# A nanobody against a Streptomyces 4a-hydroxytetrahydrobiopterin dehydratase

The surface this nanobody covers is mostly helical. Along one helix, glycine, alanines and valines form a low, largely nonpolar patch, bordered by histidines and charged side chains. A second helix and a strand lie alongside. The protein is a 4a-hydroxytetrahydrobiopterin dehydratase from an unclassified Streptomyces, possibly one domain of it.

Target sequence: MPSEPLSQKEIEDRLRELPGWSFEDDRIHRTYRLGSHRAAGAFVAHVCVVQDELNHHSDLTLGYDTVRLAVNSHDAGGRVTEKDFALAERVQALAPAHGAH

Starting nanobody: EVQLVESGGGLVQPGGSLRLSCAASGRTSDILALGWFRQAPGQEREFVALIIVENDATDYSDSAKGRFTISRDNAKNTVYLQMNSLKPEDTGVYFCAAYVFTPRIQIYWGQGTQVTVSS

Here is the predicted structure of the unmutated complex.
């Protein structure tokens, strides 16, 4: 099913339920901080599994003890859609298991 | 390189239990996480459970929560999946996975062990 772009208002409303996530430049994004480089690597590994399961992928950056995600929907003209929020919600739910803040 | 060998699959009646094992060998010091996935006939491989090597934190799929427990034996580089209250829907090939960081994240898979839950 094609995804419909969300309005600015809809994006802001959805972000209220995703602490730490922000909207900028037609992408939603967040940076998670981990307790170590290995923990950040493990978090990236889990996020990759989730992205493949959803068939929806973010720009994912592994730093020393951080992981940044930034995502929008290329099939919606580079706009934010429900698919982007589905990914963000899945990542937010699995983050406590990794000690990600 | 990491090698994974699964065991413990078999035929079991609904409500029964099985314990799967996966022995990891090779460059095991690079393993960040170990997990279990399963694939039913005609379906895509799906996530079941994950354990983080550094701190033993765990995560489960919705279908596994409350019935399955992932654990590991640090000394033996072995991960287990205790499966209780098995249902016919749990039938499939169960694969062990190792998430390895050697400048990039790679996933190594075992060859799988068959679990069949049938009357």
């Amino acid at each position: 099913m094609p995804s419909e772009p969300l309005s600015q208002k809809e994006i802001e409303d959805r972000l209220r339920e995703l602490p730490g996530w922000s909207f900028e430049d037609d992408r939603i994004h967040r940076t998670y901080r981990l307790g170590s480089h290995r923990a950040a690597g493990a978090f990236v590994a889990h996020v990759c599994v989730v992205q493949d399961e959803l068939n929806h992928h973010s720009d994912l950056t592994l730093g020393y003890d951080t992981v940044r995600l930034a995502v929008n929907s290329h099939d919606a003209g580079g706009r934010v859609t429900e698919k982007d929020f589905a990914l963000a919600e899945r990542v937010q739910a699995l983050a406590p298991a990794h000690g990600a803040h | 390189e990491v090698q994974l060998v699964e065991s413990g699959g078999g035929l079991v009646q609904p409500g029964g239990s099985l314990r799967l094992s996966c022995a990891a060998s090779g460059r095991t010091s690079d393993i960040l996480a170990l997990g279990w996935f399963r694939q039913a006939p005609g379906q895509e491989r799906e996530f079941v459970a994950l354990i983080i090597v550094e701190n033993d934190a765990t995560d489960y799929s919705d279908s596994a929560k409350g019935r399955f427990t992932i654990s590991r034996d640090n000394a033996k580089n072995t991960v287990y999946l205790q499966m209780n209250s098995l249902k016919p829907e749990d039938t499939g090939v169960y694969f062990c996975a190792a998430y390895v960081f050697t400048p990039r994240i790679q996933i190594y898979w075992g060859q799988g062990t068959q679990v069949t839950v049938s009357s």

All structures and binding outcomes here are computed predictions, not measurements. Numbering runs sequentially along each chain, without an antibody scheme. Every replacement is in the binder, and each mutant is built on and compared with the reference, the best design so far.

## 1. Leu32→Phe

Leu32, in CDR1, rests against the target's Arg38, Gly41 and Ala42. With phenylalanine there, the nanobody is expected to be a weaker binder, so the reference stays. No reliable pose emerges. A rigid ring may be too bulky this close to the helix backbone.

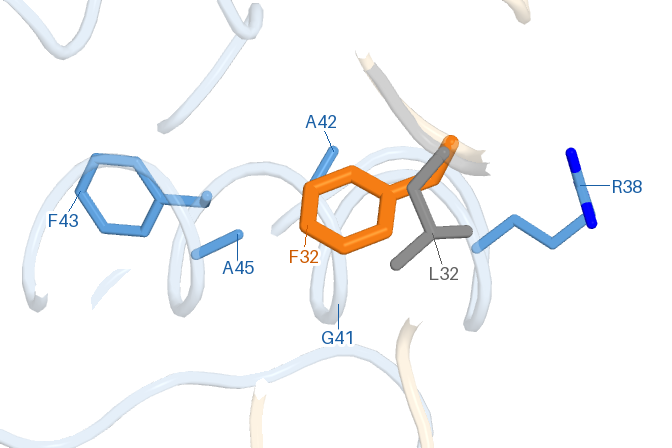
Leu32→Phe laid onto the reference pose near the target's Arg38, Gly41 and Ala42, with the old side chain gray, the new one orange and target residues blue. The close-ups each come from a single predicted structure, whose polar contacts are dashed; a bond that most other predictions lack is treated as absent in the text.

## 2. Leu32→Arg

The same leucine, on the target's Arg38, Gly41 and Ala42, becomes long and positively charged. The prediction is a weaker binder, and leucine remains. The model cannot place this mutant with confidence; plausibly, a positive charge suits neither the nonpolar patch nor the neighboring target arginine.

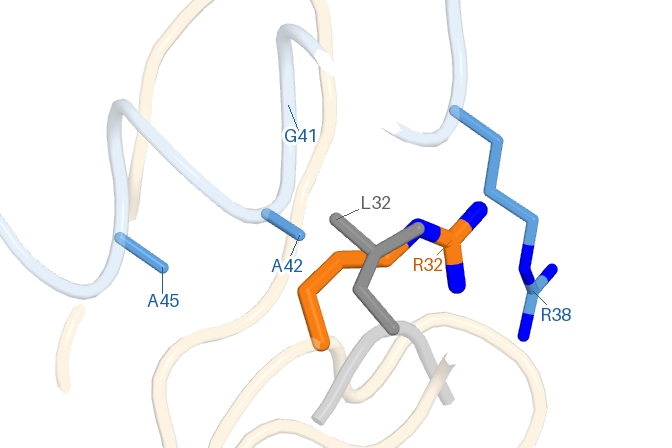
Leu32→Arg beside the target's Arg38, Gly41, Ala42 and Ala45.

## 3. Ser29→Thr, Asp30→Tyr and Leu32→Asp

All three CDR1 residues meet the target's Arg38: Ser29 through a backbone hydrogen bond, Asp30 glancingly and Leu32 by packing. This mutant is expected to bind more weakly and is dropped. Its pose is uncertain. Burying aspartate on a nonpolar patch could be costly, but the other replacements may share the blame.

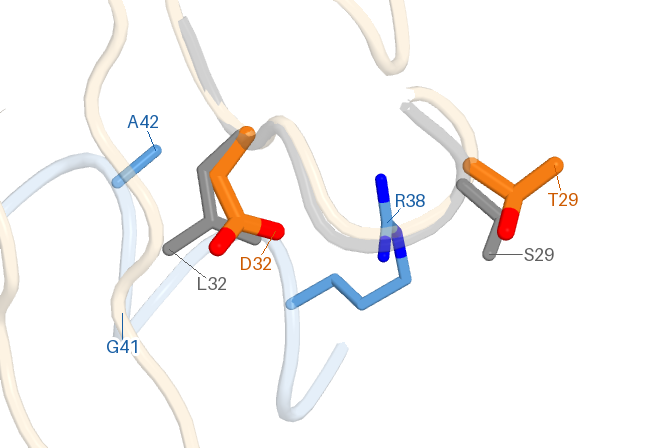
Leu32→Asp and Ser29→Thr laid onto the reference pose by the target's Arg38, Gly41 and Ala42.

## 4. Asp30→Tyr, Ile52→Asn and Asp59→Asn

Asp30 grazes the target's Arg38. In CDR2, Ile52 leans on the target's His98, while Asp59 touches and hydrogen-bonds to the target's His46. A weaker binder is expected, leaving the reference unchanged. Without a dependable pose, lost hydrophobic packing and lost negative charge are only candidate explanations.

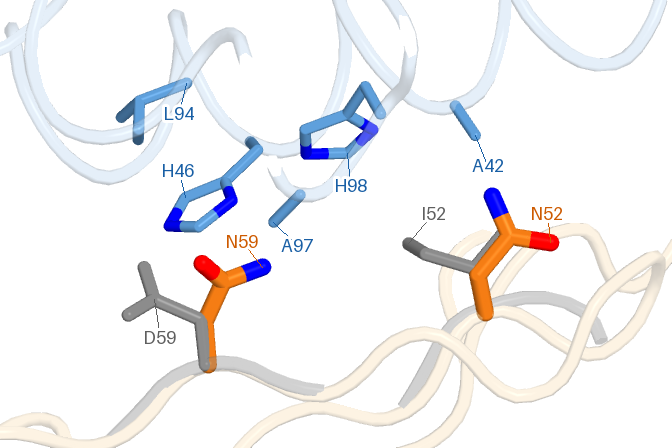
Asp59→Asn and Ile52→Asn laid onto the reference pose near the target's His46, Leu94, Ala97 and His98.

## 5. Asp59→Thr and Ile107→Val

Asp59 hydrogen-bonds to the target's His46, whereas Ile107, in CDR3, has no lasting target contact. The pair is expected to make a weaker binder and is discarded. No convincing complex forms. Suspicion falls on losing the aspartate, since it sits at the interface, though neither replacement is tested alone.

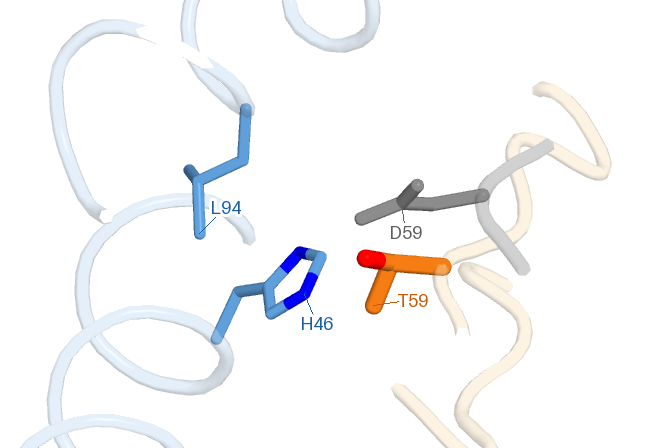
Asp59→Thr near the target's His46 and Leu94.

## 6. Leu32→Ile

Leu32, lying on the target's Arg38, Gly41 and Ala42, is exchanged for its isomer. The result is expected to be a much stronger binder and becomes the reference.

Isoleucine keeps the same partners, and the binder's Phe101, in CDR3, now also reaches the target's Arg38 and Gly41. Isoleucine branches at the beta carbon, nearer the backbone than leucine does. That shape may let both loops settle more closely onto the helix.

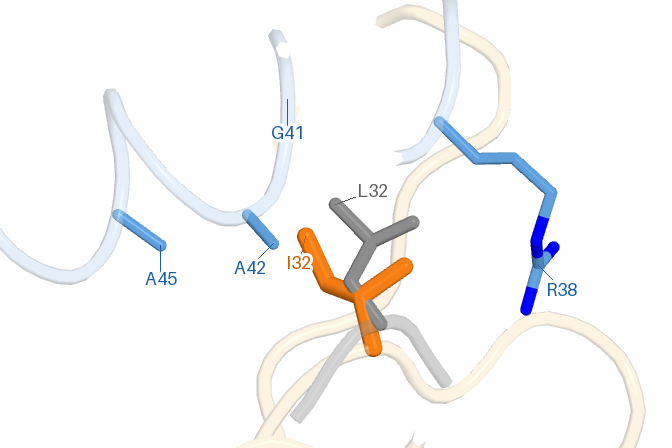
Leu32→Ile against the target's Arg38, Gly41, Ala42 and Ala45.

## 7. Glu54→Asp and Tyr99→Phe

In this reference, Glu54 of CDR2 only brushes the target's Ala39, and Tyr99 of CDR3 covers the target's Ala45 and Val49. The double mutant is expected to be a stronger binder, and both replacements carry forward.

Asp54 lies against the target's Arg38 and forms a salt bridge with it, while Phe99 keeps the tyrosine's contacts. The new charge pair is a plausible cause, but this mutant cannot separate it from the removal of the hydroxyl.

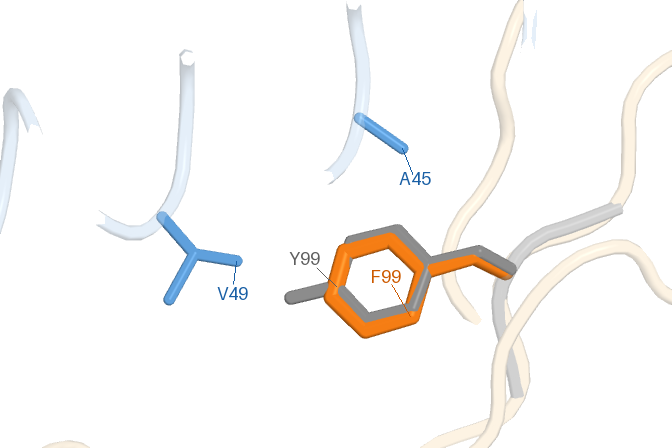
Tyr99→Phe over the target's Ala45 and Val49.

## 8. Ile107→Arg

Ile107 has no regular partner on the target. With arginine, predicted binding is about the same, and the reference is retained. Arg107 just reaches the target's Asp52, and the binder's Ile105 adds contact with the target's Gly41. Opposite charges that meet so loosely probably contribute little.

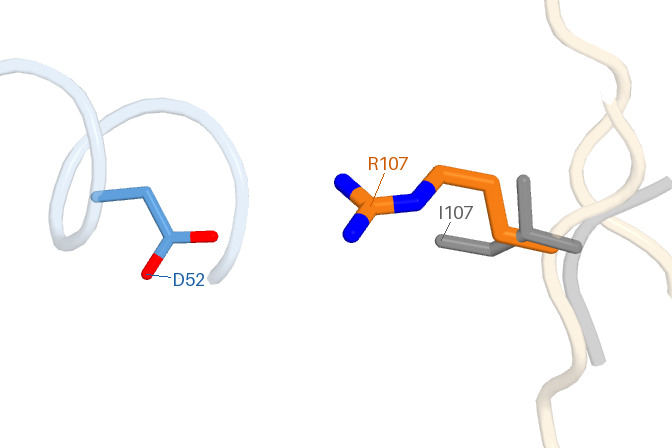
Ile107→Arg near the target's Asp52.

## 9. Asp54→Glu

Asp54, salt-bridged to the target's Arg38, reverts to glutamate while Phe99 stays. Now the nanobody is expected to be a weaker binder, so aspartate is kept. Glu54 loses the bridge and merely skims the target's Ala39. This isolates a benefit of Asp54: the charge is identical, so the shorter side chain apparently positions it better.

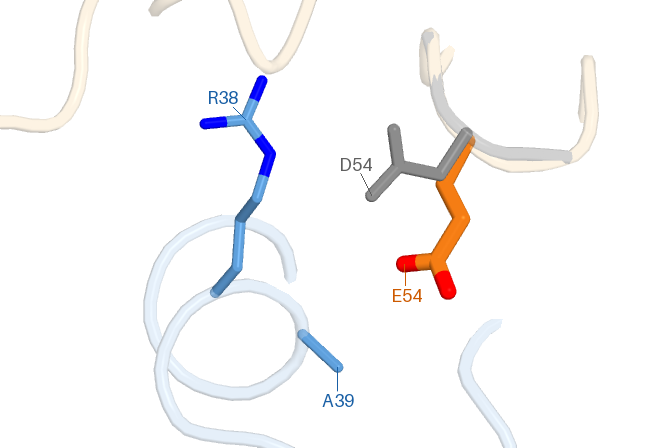
Asp54→Glu beside the target's Arg38 and Ala39.

## 10. Ser29→Glu and Ile32→Thr

Ser29 makes a backbone hydrogen bond with the target's Arg38, and Ile32 sits on the target's Arg38, Gly41 and Ala42. A much weaker binder is expected, and the mutant is set aside. It has no trustworthy pose. Threonine keeps the beta branch but brings a hydroxyl to a nonpolar contact; Glu29 might also disturb the loop.

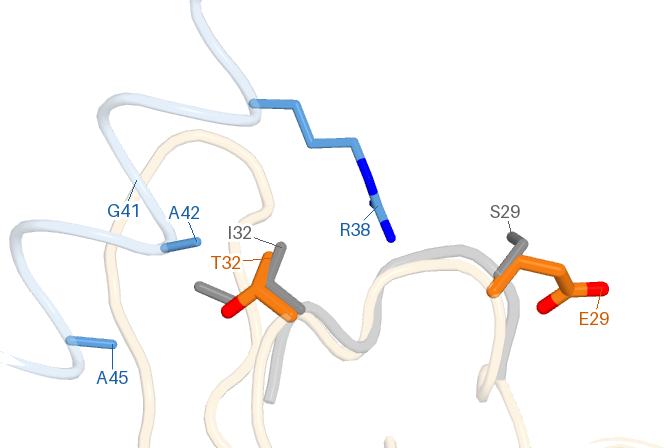
Ile32→Thr and Ser29→Glu near the target's Arg38, Gly41, Ala42 and Ala45.

## 11. Leu34→Ile

Leu34, in CDR1, makes no persistent target contact. The mutant is expected to bind about as well as the reference, which stands. Isoleucine also stays clear of the target, so this conservative swap likely leaves the interface undisturbed.

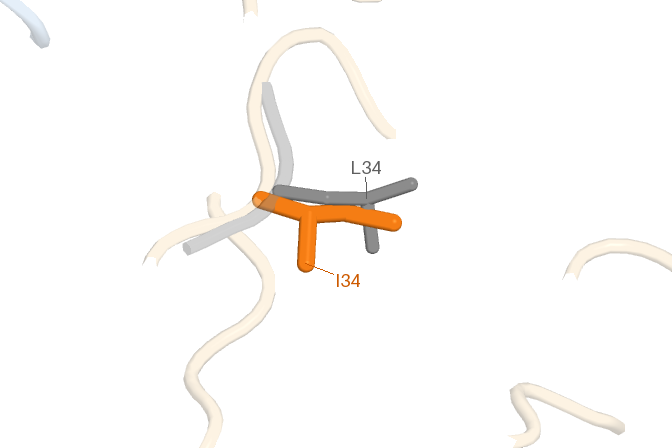
Leu34→Ile, with no target residue near enough to draw.

## 12. Ile32→Val, Ala33→Leu and Pro103→Asp

Ile32 contacts the target's Arg38, Gly41 and Ala42, its neighbor Ala33 touches nothing consistently, and Pro103, in CDR3, rests on the target's His37. Together the replacements are expected to give a stronger binder, which becomes the reference.

Val32 holds the target's Arg38 and Ala42, Leu33 reaches the target's Ala45 and His46, and Asp103 has no stable contact. The binder's Phe37 and Leu50 pick up the target's Val49, and its Ile52 meets the target's Ala97. Leu33 may fill unused space, although the gain belongs to the trio as a whole.

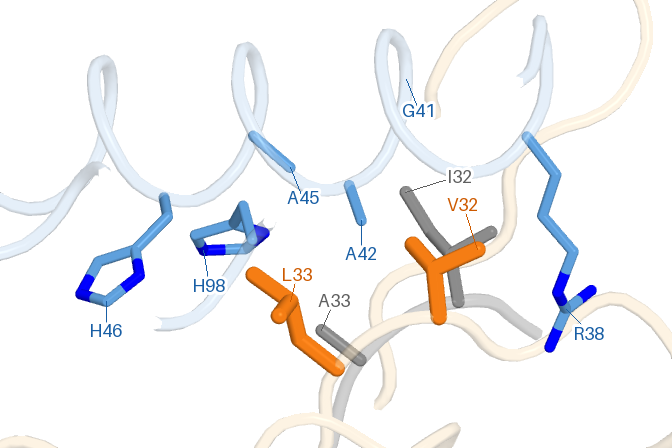
Ile32→Val and Ala33→Leu among the target's Arg38, Gly41, Ala42, Ala45 and His46.

## 13. Leu50→Tyr and Asp59→Phe

Leu50, in CDR2, lies on the target's His46 and Val49. Asp59 hydrogen-bonds to that histidine and, in this reference, forms a salt bridge with the target's Arg90. The mutant is expected to be a far weaker binder and is not kept.

Tyr50 retains the leucine's partners, and Phe59 touches the target's His46, Leu94 and Ala97. Both polar links vanish, however, and the binder's Phe47 leaves the target's Val49. The added rings seemingly cannot make up for those losses.

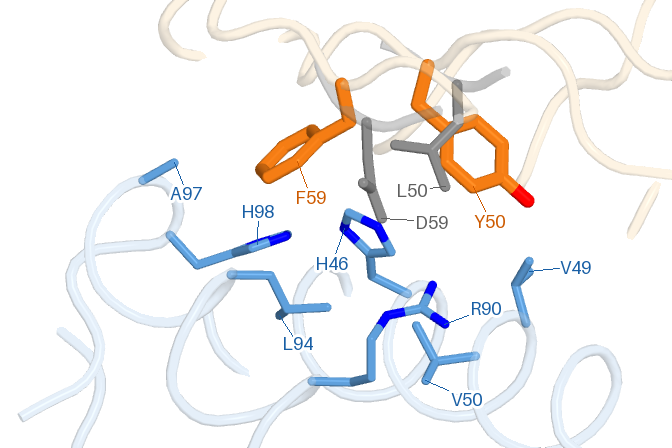
Asp59→Phe and Leu50→Tyr near the target's His46, Val49, Arg90, Leu94 and Ala97.

## 14. Val32→Tyr

Val32 fits against the target's Arg38 and Ala42. Tyrosine is expected to yield a weaker binder, so valine stays. The ring sits over the target's Gly41, Ala42 and Ala45, and the binder's Ser29 loses its backbone hydrogen bond to the target's Arg38. The extra bulk probably displaces CDR1, consistent with mutant 1.

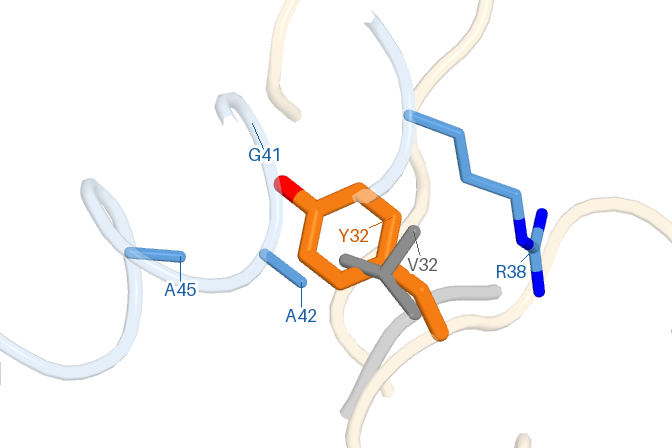
Val32→Tyr by the target's Arg38, Gly41, Ala42 and Ala45.

## 15. Leu50→Ala and Asp59→Met

Leu50 covers the target's His46 and Val49, while Asp59 links to the target's His46 and Arg90. Predicted binding is much weaker, and the reference holds.

Ala50 falls out of contact, and Met59 touches the target's His46, Ala97 and His98 without either polar link. The binder's Phe47 and Phe99 gain the target's His46, but Phe47 loses the target's Val49 and Glu53, and binder Leu33 loses the target's Ala45. The interface appears to rearrange around the missing bulk and charge.

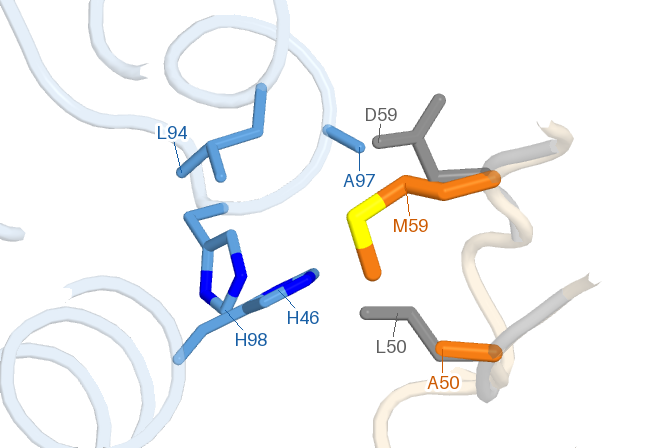
Asp59→Met and Leu50→Ala near the target's His46, Leu94, Ala97 and His98, with the old binder laid onto the new pose.

## 16. Asp30→Gln and Phe99→Trp

Asp30 lightly touches the target's Arg38, and Phe99 lies over the target's Ala45 and Val49. Expected binding hardly changes, so neither replacement is adopted. Both new residues keep their predecessors' contacts, though the binder's Phe37 loses the target's Val49. Position 99 seems able to accommodate a larger ring.

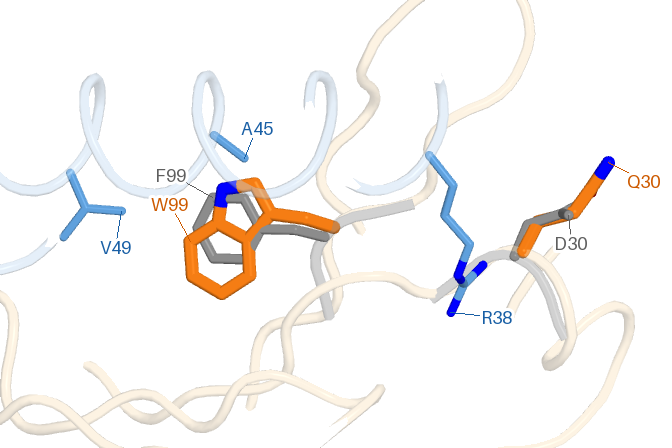
Phe99→Trp and Asp30→Gln with the target's Arg38, Ala45 and Val49.

## 17. Val32→Leu, Asp56→Leu and Phe99→Leu

Val32 meets the target's Arg38 and Ala42, Asp56 of CDR2 has no steady partner, and Phe99 spans the target's Ala45 and Val49. This combination is expected to be a weaker binder and is left behind.

Leu32 adds the target's Gly41, Leu56 stays out of contact, and Leu99 reaches only the target's Ala45. The binder's Phe101 loses the target's Arg38, a contact gained when Leu32 was replaced in mutant 6. Either that loss or the shorter reach at position 99 could contribute.

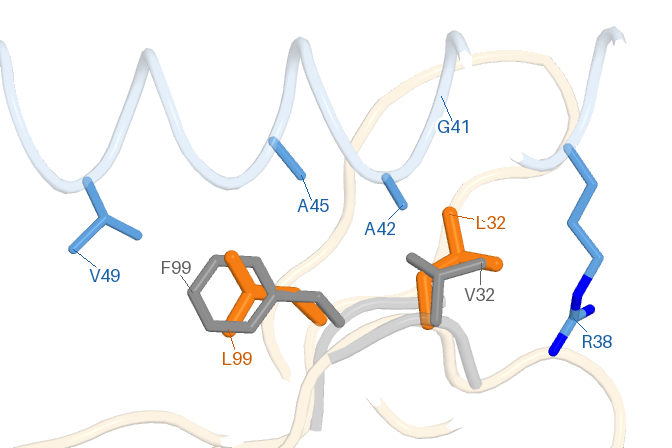
Val32→Leu and Phe99→Leu along the target's Arg38, Gly41, Ala42, Ala45 and Val49.

## The final design

Mutant 12 is the best overall, carrying Leu32→Val, Ala33→Leu, Glu54→Asp, Tyr99→Phe and Pro103→Asp relative to the start. Its interface is confidently modelled, and it is expected to be a far stronger binder than the starting nanobody.

Final nanobody: EVQLVESGGGLVQPGGSLRLSCAASGRTSDIVLLGWFRQAPGQEREFVALIIVDNDATDYSDSAKGRFTISRDNAKNTVYLQMNSLKPEDTGVYFCAAFVFTDRIQIYWGQGTQVTVSS

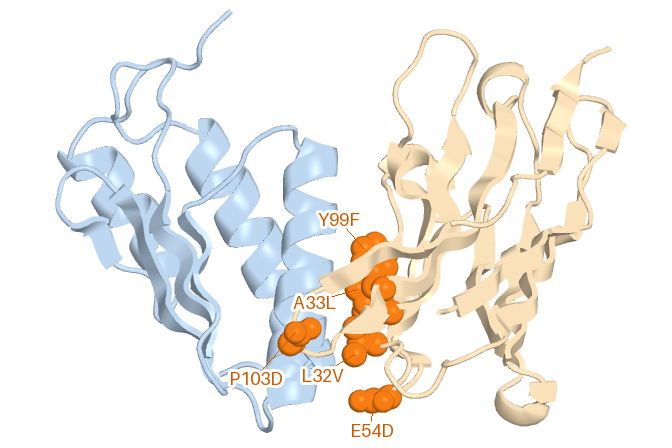
The final complex, with the target pale blue, the binder pale orange and side chains that differ from the start as orange spheres.

## What this target wants from a binder

The predictions favor close-fitting hydrophobic side chains along the target helix from Arg38 to Val49. Binder position 32 does best with a compact, nonpolar, beta-branched residue: isoleucine, or valine as tested alongside Leu33. An aromatic ring at binder position 99 covers the target's Ala45 and Val49. The binder's Phe37, Phe47, Leu50, Ile52, Phe101 and Ile105 complete the modelled packing.

They also favor well-placed polar anchors. The target's Arg38 takes backbone hydrogen bonds from the binder's Ser29 and Ile31 and a salt bridge from its Asp54. The binder's Asp59 engages the target's His46 and Arg90. Every mutant lacking it is predicted to bind more weakly, although each carries another replacement too.

On these predictions, avoid aromatic, charged and probably polar residues at binder position 32, glutamate at 54, and giving up Asp59, particularly while resizing Leu50. The replacements tried alone at binder positions 34 and 107 offer no clear predicted gain.